# Substitutions in a Nanobody Against a DUF503 Domain-Containing Protein

Target, DUF503 domain-containing protein: MIIGLRTVELFIPHAQSLKEKRQVLRRIKDRVKSKLNVSYSEIDHQDKWQRSCLGFVTIANRRVDIDRRLDSIIRIIEADDRVVVVEMEQEYL
Starting nanobody, numbered sequentially along the chain: QVKLEESGGGLVQAGGSLRLSCAASGRTISNFNVGWFRQTPGKERELVAAIRWINGRPHYADSVKGRFTISRDNAKSTVYLQMNSLKPEDTAVYYCAAFSSSERKSYWGPGTQVTVSS

In silico complex, binder last:
Amino acid sequence: MIIGLRTVELFIPHAQSLKEKRQVLRRIKDRVKSKLNVSYSEIDHQDKWQRSCLGFVTIANRRVDIDRRLDSIIRIIEADDRVVVVEMEQEYL
Amino acid sequence: QVKLEESGGGLVQAGGSLRLSCAASGRTISNFNVGWFRQTPGKERELVAAIRWINGRPHYADSVKGRFTISRDNAKSTVYLQMNSLKPEDTAVYYCAAFSSSERKSYWGPGTQVTVSS
Repeated sequence: MIIGLRTVELFIPHAQSLKEKRQVLRRIKDRVKSKLNVSYSEIDHQDKWQRSCLGFVTIANRRVDIDRRLDSIIRIIEADDRVVVVEMEQEYL
Repeated sequence: QVKLEESGGGLVQAGGSLRLSCAASGRTISNFNVGWFRQTPGKERELVAAIRWINGRPHYADSVKGRFTISRDNAKSTVYLQMNSLKPEDTAVYYCAAFSSSERKSYWGPGTQVTVSS
């Protein structure tokens, strides 16, 4: 059993309030939730309009399965025209 | 490996212009999101401008919109920031960054100082 953690730093250039940021993040959360078995949270920049750090965690037996699942999350995020990914890290536990 | 190096910083009077360059070496960054960040001492680093690799669309922080222009030249592996109508508030160290989801890595330059005098 391997635990995968992915952290993703986002820029949300057109957010003018925390409400607008939360709407963008909710769209991403809903798309990820509908397609993938992962846990998600905003883990930093909660008080900033144009920044967010998202954490995703999942469990699998092989690293390759973790990589595929977490990479699918990044593809969902990159398809959203309202955000820019500016940093990412991944760890195995 | 990608190595990023900024240039074009310096001292300029308010109302003036500077053009920052960020040269990438090691390999092409055409499939990377690229951006410019800035930081003043004692404050968090803030995003200034970015280009998404997937559609080439530029994005700007509200504080610089209309004054700054980000562009990229994939043939030269270089990212530019044209800064017009500079204000003392734009004084900062400017960092270039590139991010690739396929590599799950981000790369940062060492930064270049921009100082805008009143």

Interfaces and binding outcomes alike were computed, by scoring model-generated complexes, and nothing was measured.

## R52K

R52K appeared to improve predicted binding to the target. Position 52 lies in CDR2 of the binder. With Arg52, the model gave no reliable placement of the nanobody, so there were no starting contacts to compare. In the mutant, the Lys52 side chain hydrogen-bonded to the backbone of target residues Glu78, Asp80 and Val83, and also rested against Val84. Lysine keeps the positive charge but is slimmer than arginine, which may suit this spot. Lys52 was carried into the working design.

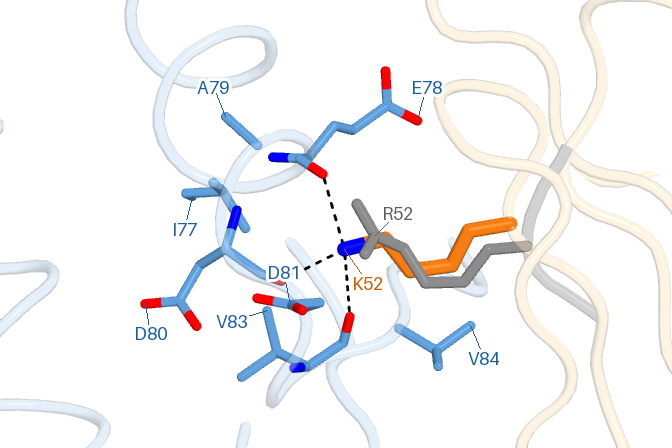
Close-up of R52K, with the old side chain in gray, the new one in orange and the target's residues, including Glu78, Asp80, Val83 and Val84, in blue. Each close-up shows one of several predicted models, with close polar atoms joined by dashes; the text follows the consensus of the predictions, so the two can differ.

## W53E + R104S

With W53E + R104S applied, binding to the target was presumably reduced. Trp53, in CDR2, had made only light contact with target Glu78, and Glu53 made no lasting contact. Arg104, in CDR3, had formed a salt bridge with target Asp71 and lain against Met88, despite sitting near the like-charged Arg6. Ser104 kept only a hydrogen bond to Arg6. Losing the positive charge opposite Asp71 may have contributed, but the two substitutions were not separated. The working design kept Trp53 and Arg104.

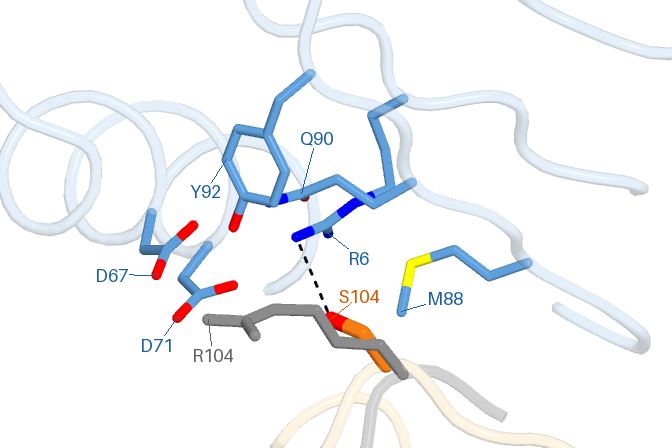
Close-up of R104S, with target residues Arg6, Asp67, Asp71, Met88 and Gln90 among those drawn.

## S101M

Relative to the working design, S101M probably bound the same, according to the prediction. Ser101, in CDR3, had only grazed target residues Ile74, Glu78 and Met88. Met101 made fuller contact with Ile74 and Glu78. The larger hydrophobic side chain thus gained surface contact without a predicted gain in binding, and the contacts do not show why. Ser101 was retained.

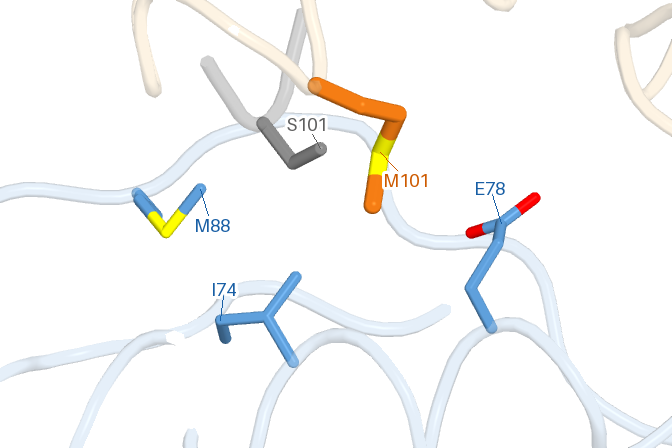
Close-up of S101M, with target residues Ile74, Glu78 and Met88.

## H59Y + R104E

H59Y + R104E appeared to impair predicted binding to the target severely. In the working design, CDR2 residue His59 lay against target Pro13 and Val84, while Arg104 paired with Asp71. The model gave no dependable placement for the mutant, so the new side chains could not be assigned contacts. Putting a negative charge where Arg104 had faced Asp71 is a plausible source of trouble, but the share due to Tyr59 is unknown. Both substitutions were dropped.

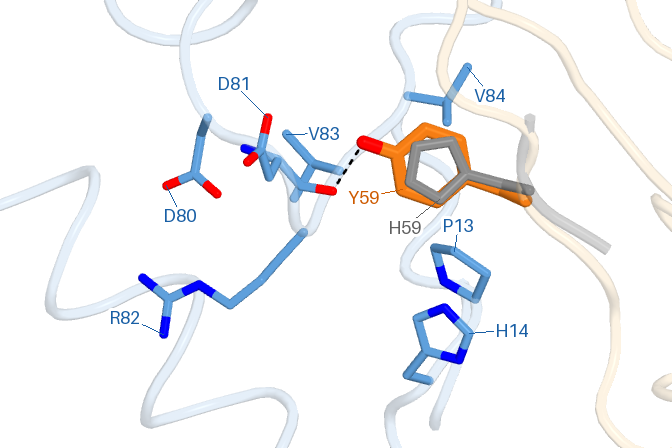
Close-up of H59Y, with target residues Pro13, Asp80, Val83 and Val84 among those drawn.

## F99L + E103D

With F99L + E103D applied, binding to the target was presumably enhanced. Both positions are in CDR3. Phe99 and Leu99 touched the same target residues, Val85, Val86, Glu87 and Met88, and neither Glu103 nor Asp103 made a lasting contact. Elsewhere, binder Leu47 gained contact with Val86 and Ile54 with Glu78, while Arg104 shifted from Met88 towards Arg6. A smaller side chain at 99 may have let the surroundings settle closer, although the pair was tested only together. Leu99 and Asp103 joined Lys52 in the working design.

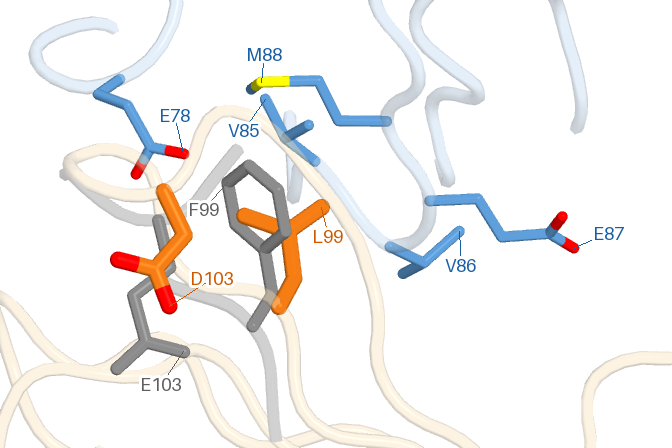
Close-up of F99L + E103D, with target residues Glu78, Val85, Val86, Glu87 and Met88.

## S101K

Relative to the working design, S101K probably bound worse, according to the prediction. The light contacts of Ser101 with target Ile74, Glu78 and Met88 gave way to packing of Lys101 against Met88. Although lysine could in principle pair with Glu78, no such salt bridge appeared, and binder Ile54 lost its contact with that same glutamate. New contacts formed elsewhere, including a salt bridge from binder Arg57 to target Asp81. A charged side chain set against hydrophobic Met88 may be a poor match. Ser101 stayed.

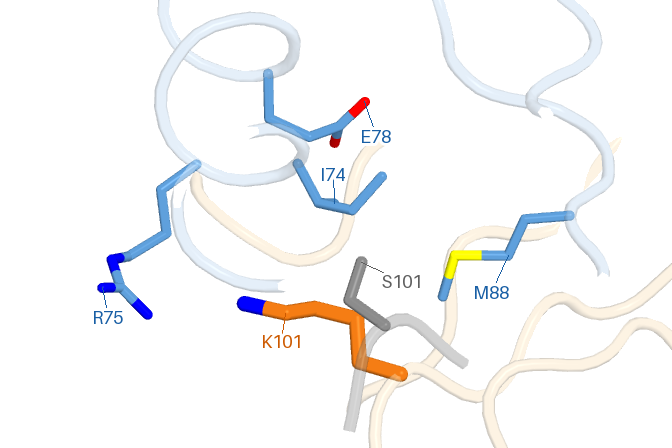
Close-up of S101K, with target residues Ile74, Arg75, Glu78 and Met88.

## R104I

R104I appeared to impair predicted binding to the target severely. In the working design, Arg104 formed salt bridges with target Asp67 and Asp71 and lay against Arg6, Asp67 and Gln90. Ile104 touched only Glu89 and Gln90. Contacts made by binder Leu47, His59 and Ser106 were also lost, while two salt bridges appeared elsewhere. An uncharged side chain cannot pair with the two aspartates, which probably accounts for much of the loss. Arg104 was kept.

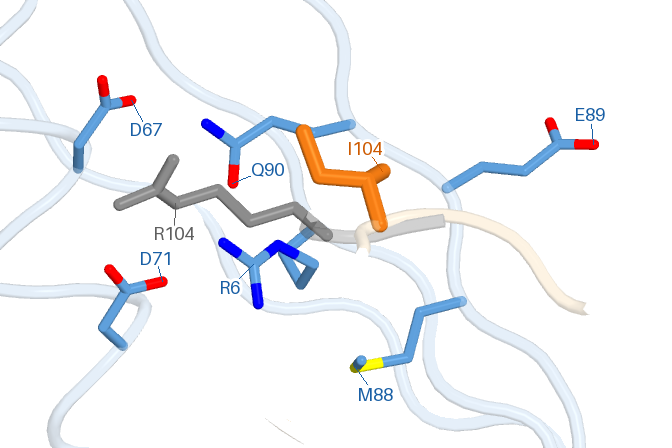
Close-up of R104I, with target residues Arg6, Asp67, Asp71, Met88, Glu89 and Gln90.

## L99V

With L99V applied, binding to the target was presumably enhanced by a large margin. Val99 touched the same four target residues as Leu99: Val85, Val86, Glu87 and Met88. The list of contacts therefore does not explain the size of the change. One possibility is that the smaller hydrophobic side chain fits better against this strand. Val99 replaced Leu99 in the working design, alongside Lys52 and Asp103.

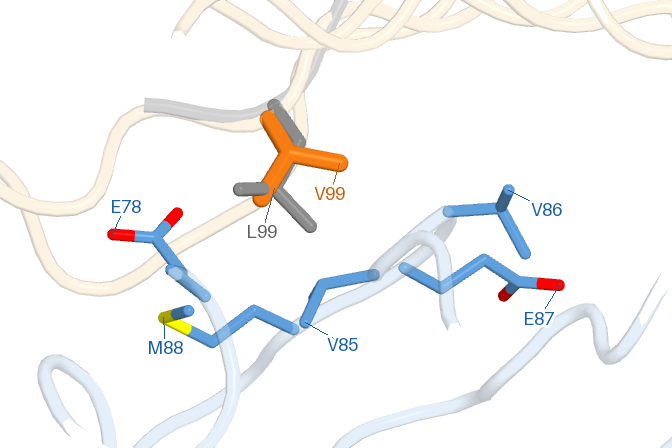
Close-up of L99V, with target residues Glu78, Val85, Val86, Glu87 and Met88.

## R104Y

Relative to the working design, R104Y probably bound far worse, according to the prediction. Arg104 now had a backbone-to-backbone hydrogen bond with target Gln90 in addition to its salt bridges with Asp67 and Asp71. Tyr104 still touched Arg6 and Asp71, and hydrogen-bonded to Asp71, but both salt bridges and the Gln90 bond were gone. Binder Phe37, Ile54 and Ser101 also lost contacts. Tyrosine's polar hydroxyl probably could not replace a full positive charge here. Arg104 remained.

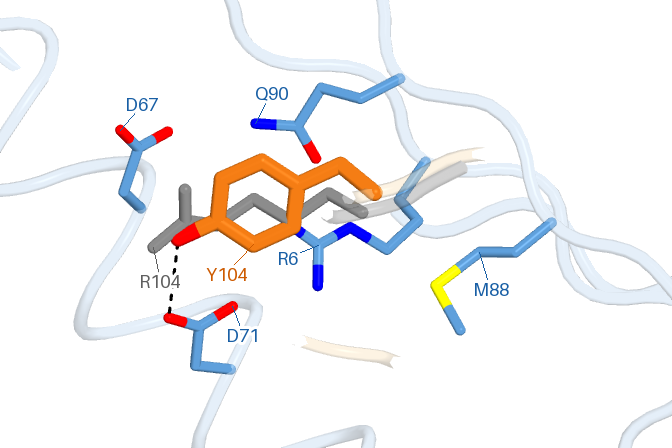
Close-up of R104Y, with target residues Arg6, Asp67, Asp71, Met88 and Gln90.

## K105R

K105R appeared to have no effect on predicted binding to the target. Lys105, in CDR3, made slight contact with target Met88 and Glu89, and Arg105 did likewise. The substitution preserved the positive charge at a position that contributed little contact, which fits the unchanged outcome. The working design kept Lys105.

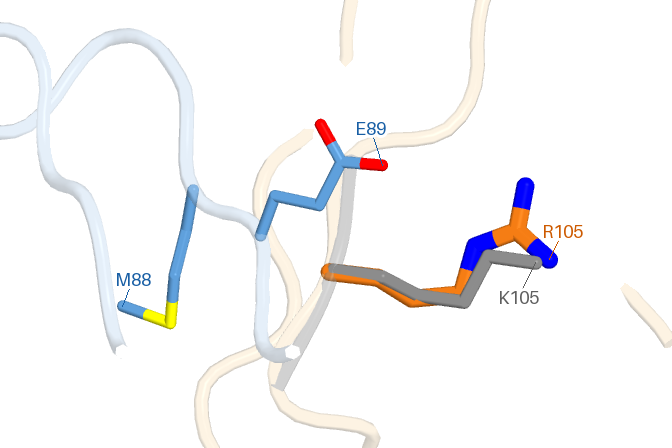
Close-up of K105R, with target residues Met88 and Glu89.

## S101Y

With S101Y applied, binding to the target was presumably maintained. In the working design, Ser101 now hydrogen-bonded to target Glu78. Tyr101 gave up that bond and instead lay against Ile74, Glu78 and Met88. Nearby, binder Trp53 gained contact with Glu78 as Ile54 lost it. The added aromatic surface may have offset the missing hydrogen bond. Ser101 was retained.

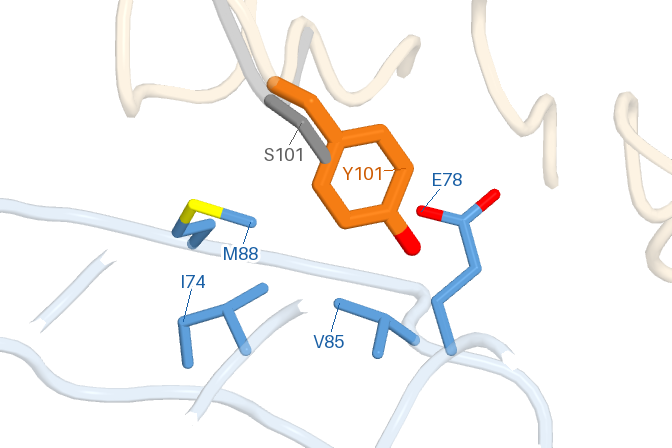
Close-up of S101Y, with target residues Ile74, Glu78, Val85 and Met88.

## I54V + S106R

Relative to the working design, I54V + S106R probably bound far worse, according to the prediction. Ile54, in CDR2, had packed against target Glu78, and Val54 made only slight contact. Ser106, in CDR3, had hydrogen-bonded to the backbone of target Met88 through both its side chain and its own backbone. Arg106 formed a salt bridge with Glu87 instead. Arginine's bulk may have disturbed the close approach to the strand, but the mutant does not separate the two changes. Neither was carried forward.

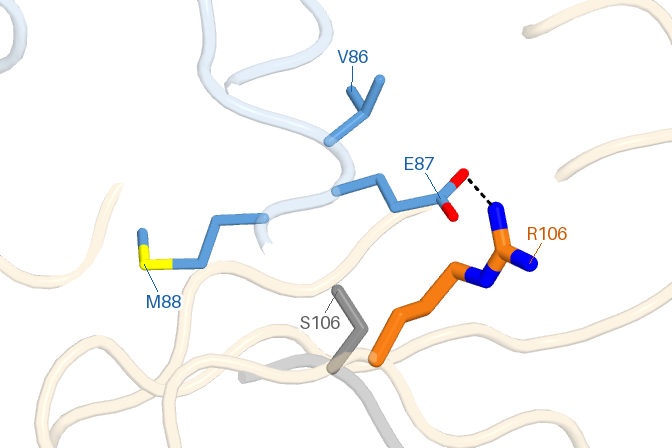
Close-up of S106R, with target residues Val86, Glu87 and Met88.

## N55D + S101A

N55D + S101A appeared to have no effect on predicted binding to the target. CDR2 residue Asn55 had made slight contact with target Asp81, which Asp55 lost; two negative charges would not be expected to attract. Ala101 lost the hydrogen bond to Glu78 and merely brushed Asp71, Ile74, Glu78 and Met88. Neither lost contact seemed to matter much, at least in combination. Asn55 and Ser101 stayed.

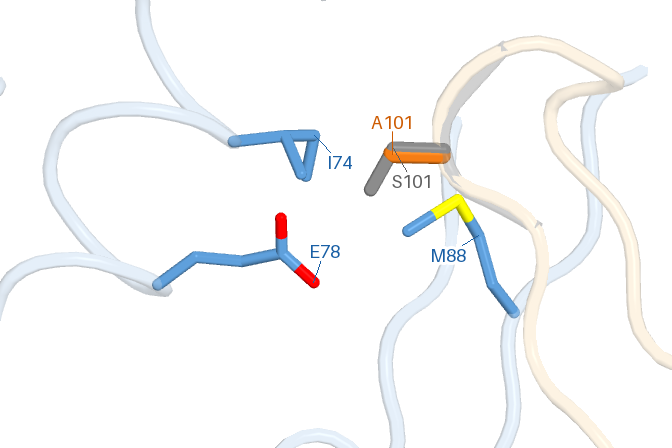
Close-up of S101A, with target residues Ile74, Glu78 and Met88.

## I54L

With I54L applied, binding to the target was presumably maintained. Ile54 and Leu54 both packed against target Glu78, and binder Asn55 gained a hydrogen bond to Asp81. The two side chains are similar in size and hydrophobicity, consistent with the result. Ile54 was kept.

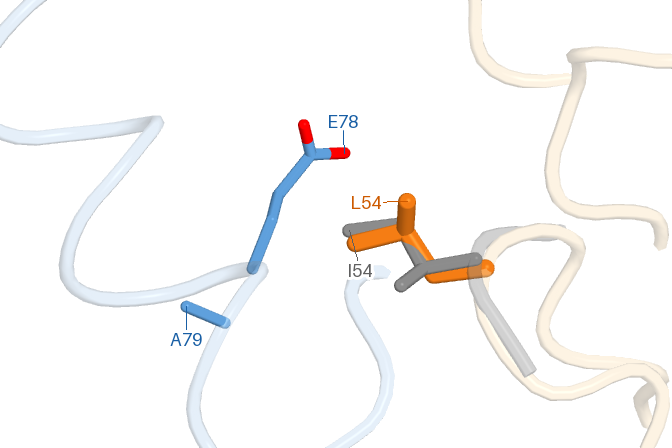
Close-up of I54L, with target residues Glu78 and Ala79.

## H59S

Relative to the working design, H59S probably bound the same, according to the prediction. His59 had lain against target Phe11, Pro13 and Val84. Ser59 still reached Phe11 and Pro13 but no longer Val84. The smaller side chain evidently preserved enough of the contact, suggesting that the histidine ring was not essential. His59 remained in the working design.

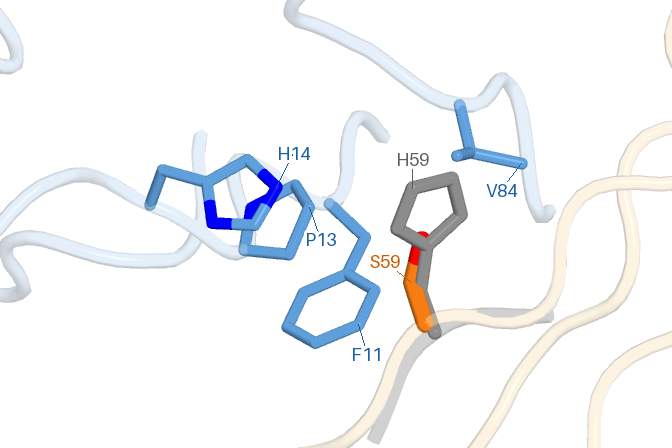
Close-up of H59S, with target residues Phe11, Pro13, His14 and Val84.

## R104E

R104E appeared to impair predicted binding to the target severely. Glu104 formed a salt bridge with target Arg6, but it sat close to Asp67 and Asp71, the like-charged residues that Arg104 had paired with. The backbone hydrogen bond to Gln90 was lost as well. Repulsion from two aspartates probably outweighed the single new attraction. Arg104 was retained.

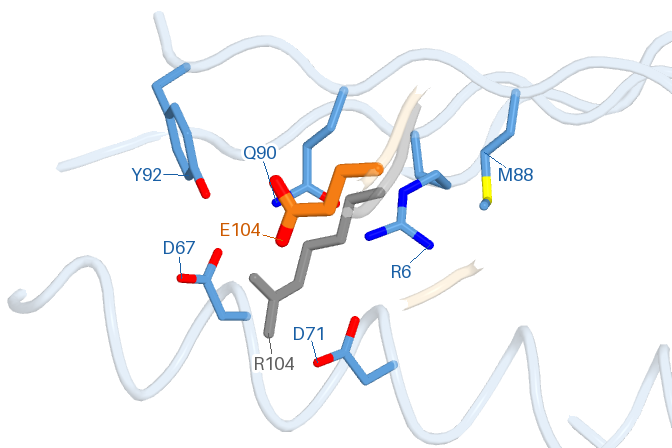
Close-up of R104E, with target residues Arg6, Asp67, Asp71, Met88 and Gln90 among those drawn.

## I54M

With I54M applied, binding to the target was presumably maintained. Met54 packed against target Glu78 as Ile54 had, and binder Asn55 again gained a hydrogen bond to Asp81. Another hydrophobic side chain of moderate size served equally well. Ile54 stayed.

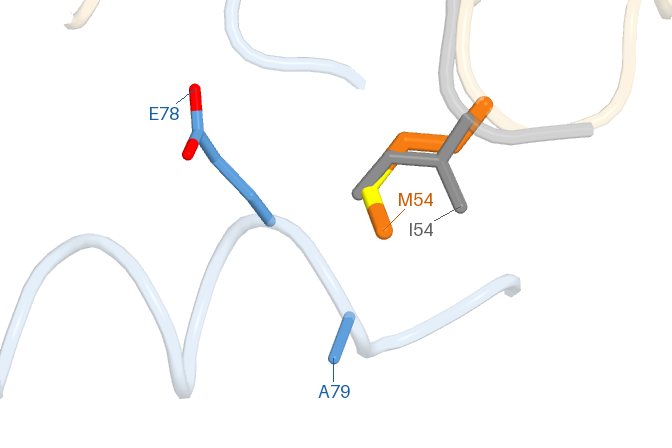
Close-up of I54M, with target residues Glu78 and Ala79.

## I54T + N55D

Relative to the working design, I54T + N55D probably bound the same, according to the prediction. Neither Thr54 nor Asp55 kept a lasting contact with the target, so the packing on Glu78 and the slight touch on Asp81 both disappeared. Binder Asn33, in CDR1, gained a hydrogen bond to Glu78, which may have compensated in part. The working design was unchanged.

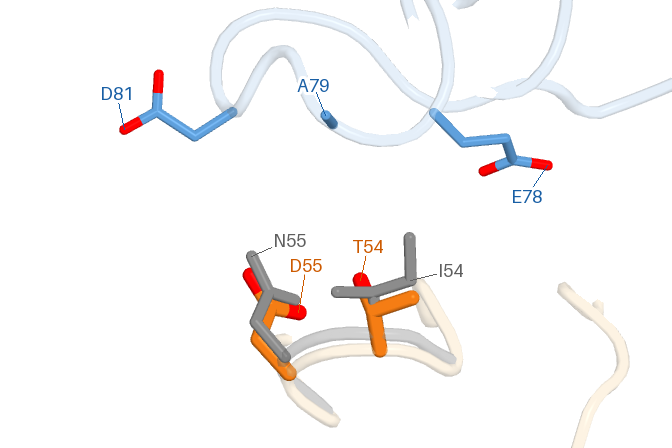
Close-up of I54T + N55D, with target residues Glu78, Ala79 and Asp81.

## S106P

S106P appeared to impair predicted binding to the target severely. Pro106 packed against target Glu87 and Glu89 but lost both hydrogen bonds that Ser106 had made to the Met88 backbone. Binder Phe37, Ile54 and Ser101 lost contacts too, despite gains elsewhere. Proline has no polar side chain and limited capacity for backbone hydrogen bonding, which probably explains part of the loss. Ser106 was kept.

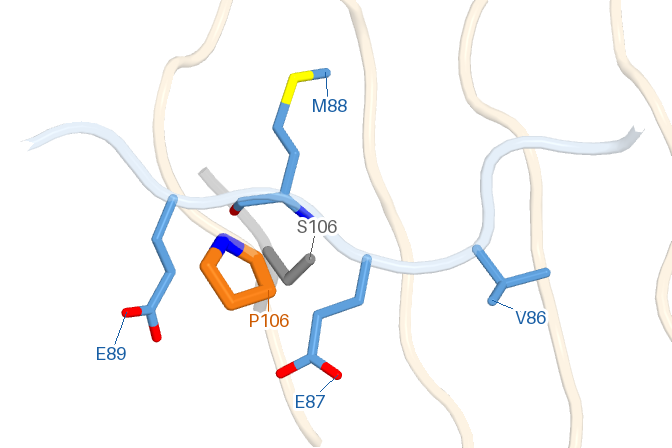
Close-up of S106P, with target residues Val86, Glu87, Met88 and Glu89.

## Final Design

The best design overall was the L99V mutant, which carried Lys52, Val99 and Asp103 and was predicted to bind far better than the starting nanobody.

Final nanobody: QVKLEESGGGLVQAGGSLRLSCAASGRTISNFNVGWFRQTPGKERELVAAIKWINGRPHYADSVKGRFTISRDNAKSTVYLQMNSLKPEDTAVYYCAAVSSSDRKSYWGPGTQVTVSS

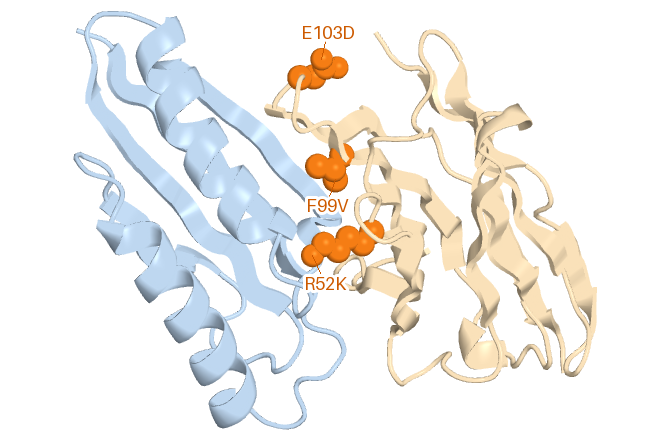
The whole final complex, with the target in pale blue, the binder in pale orange and the side chains that differ from the start as orange spheres.

## What This Target Wants From a Binder

The predictions favor a binder that keeps a positive charge near target Asp67 and Asp71. Arg104 supplied it, and isoleucine, tyrosine and glutamate there were each far worse; serine also lost ground, though alongside W53E. A negative charge is best avoided.

Along the target strand from Val85 to Met88, they favor a compact hydrophobic residue at 99. Valine was far better than leucine, and leucine was better than phenylalanine when paired with E103D. At 106, a small polar residue that can hydrogen-bond to the Met88 backbone is favored. Proline was far worse, as was arginine when combined with I54V.

At 52, lysine was favored over arginine, reaching the backbone around Glu78 to Val83. Other positions were more forgiving. Position 101 accepted methionine and tyrosine, and alanine alongside N55D, but not lysine. Position 54 accepted leucine and methionine, and threonine alongside N55D. Serine was tolerated at 59 and arginine at 105. The separate effects of W53E, H59Y and E103D remain unresolved.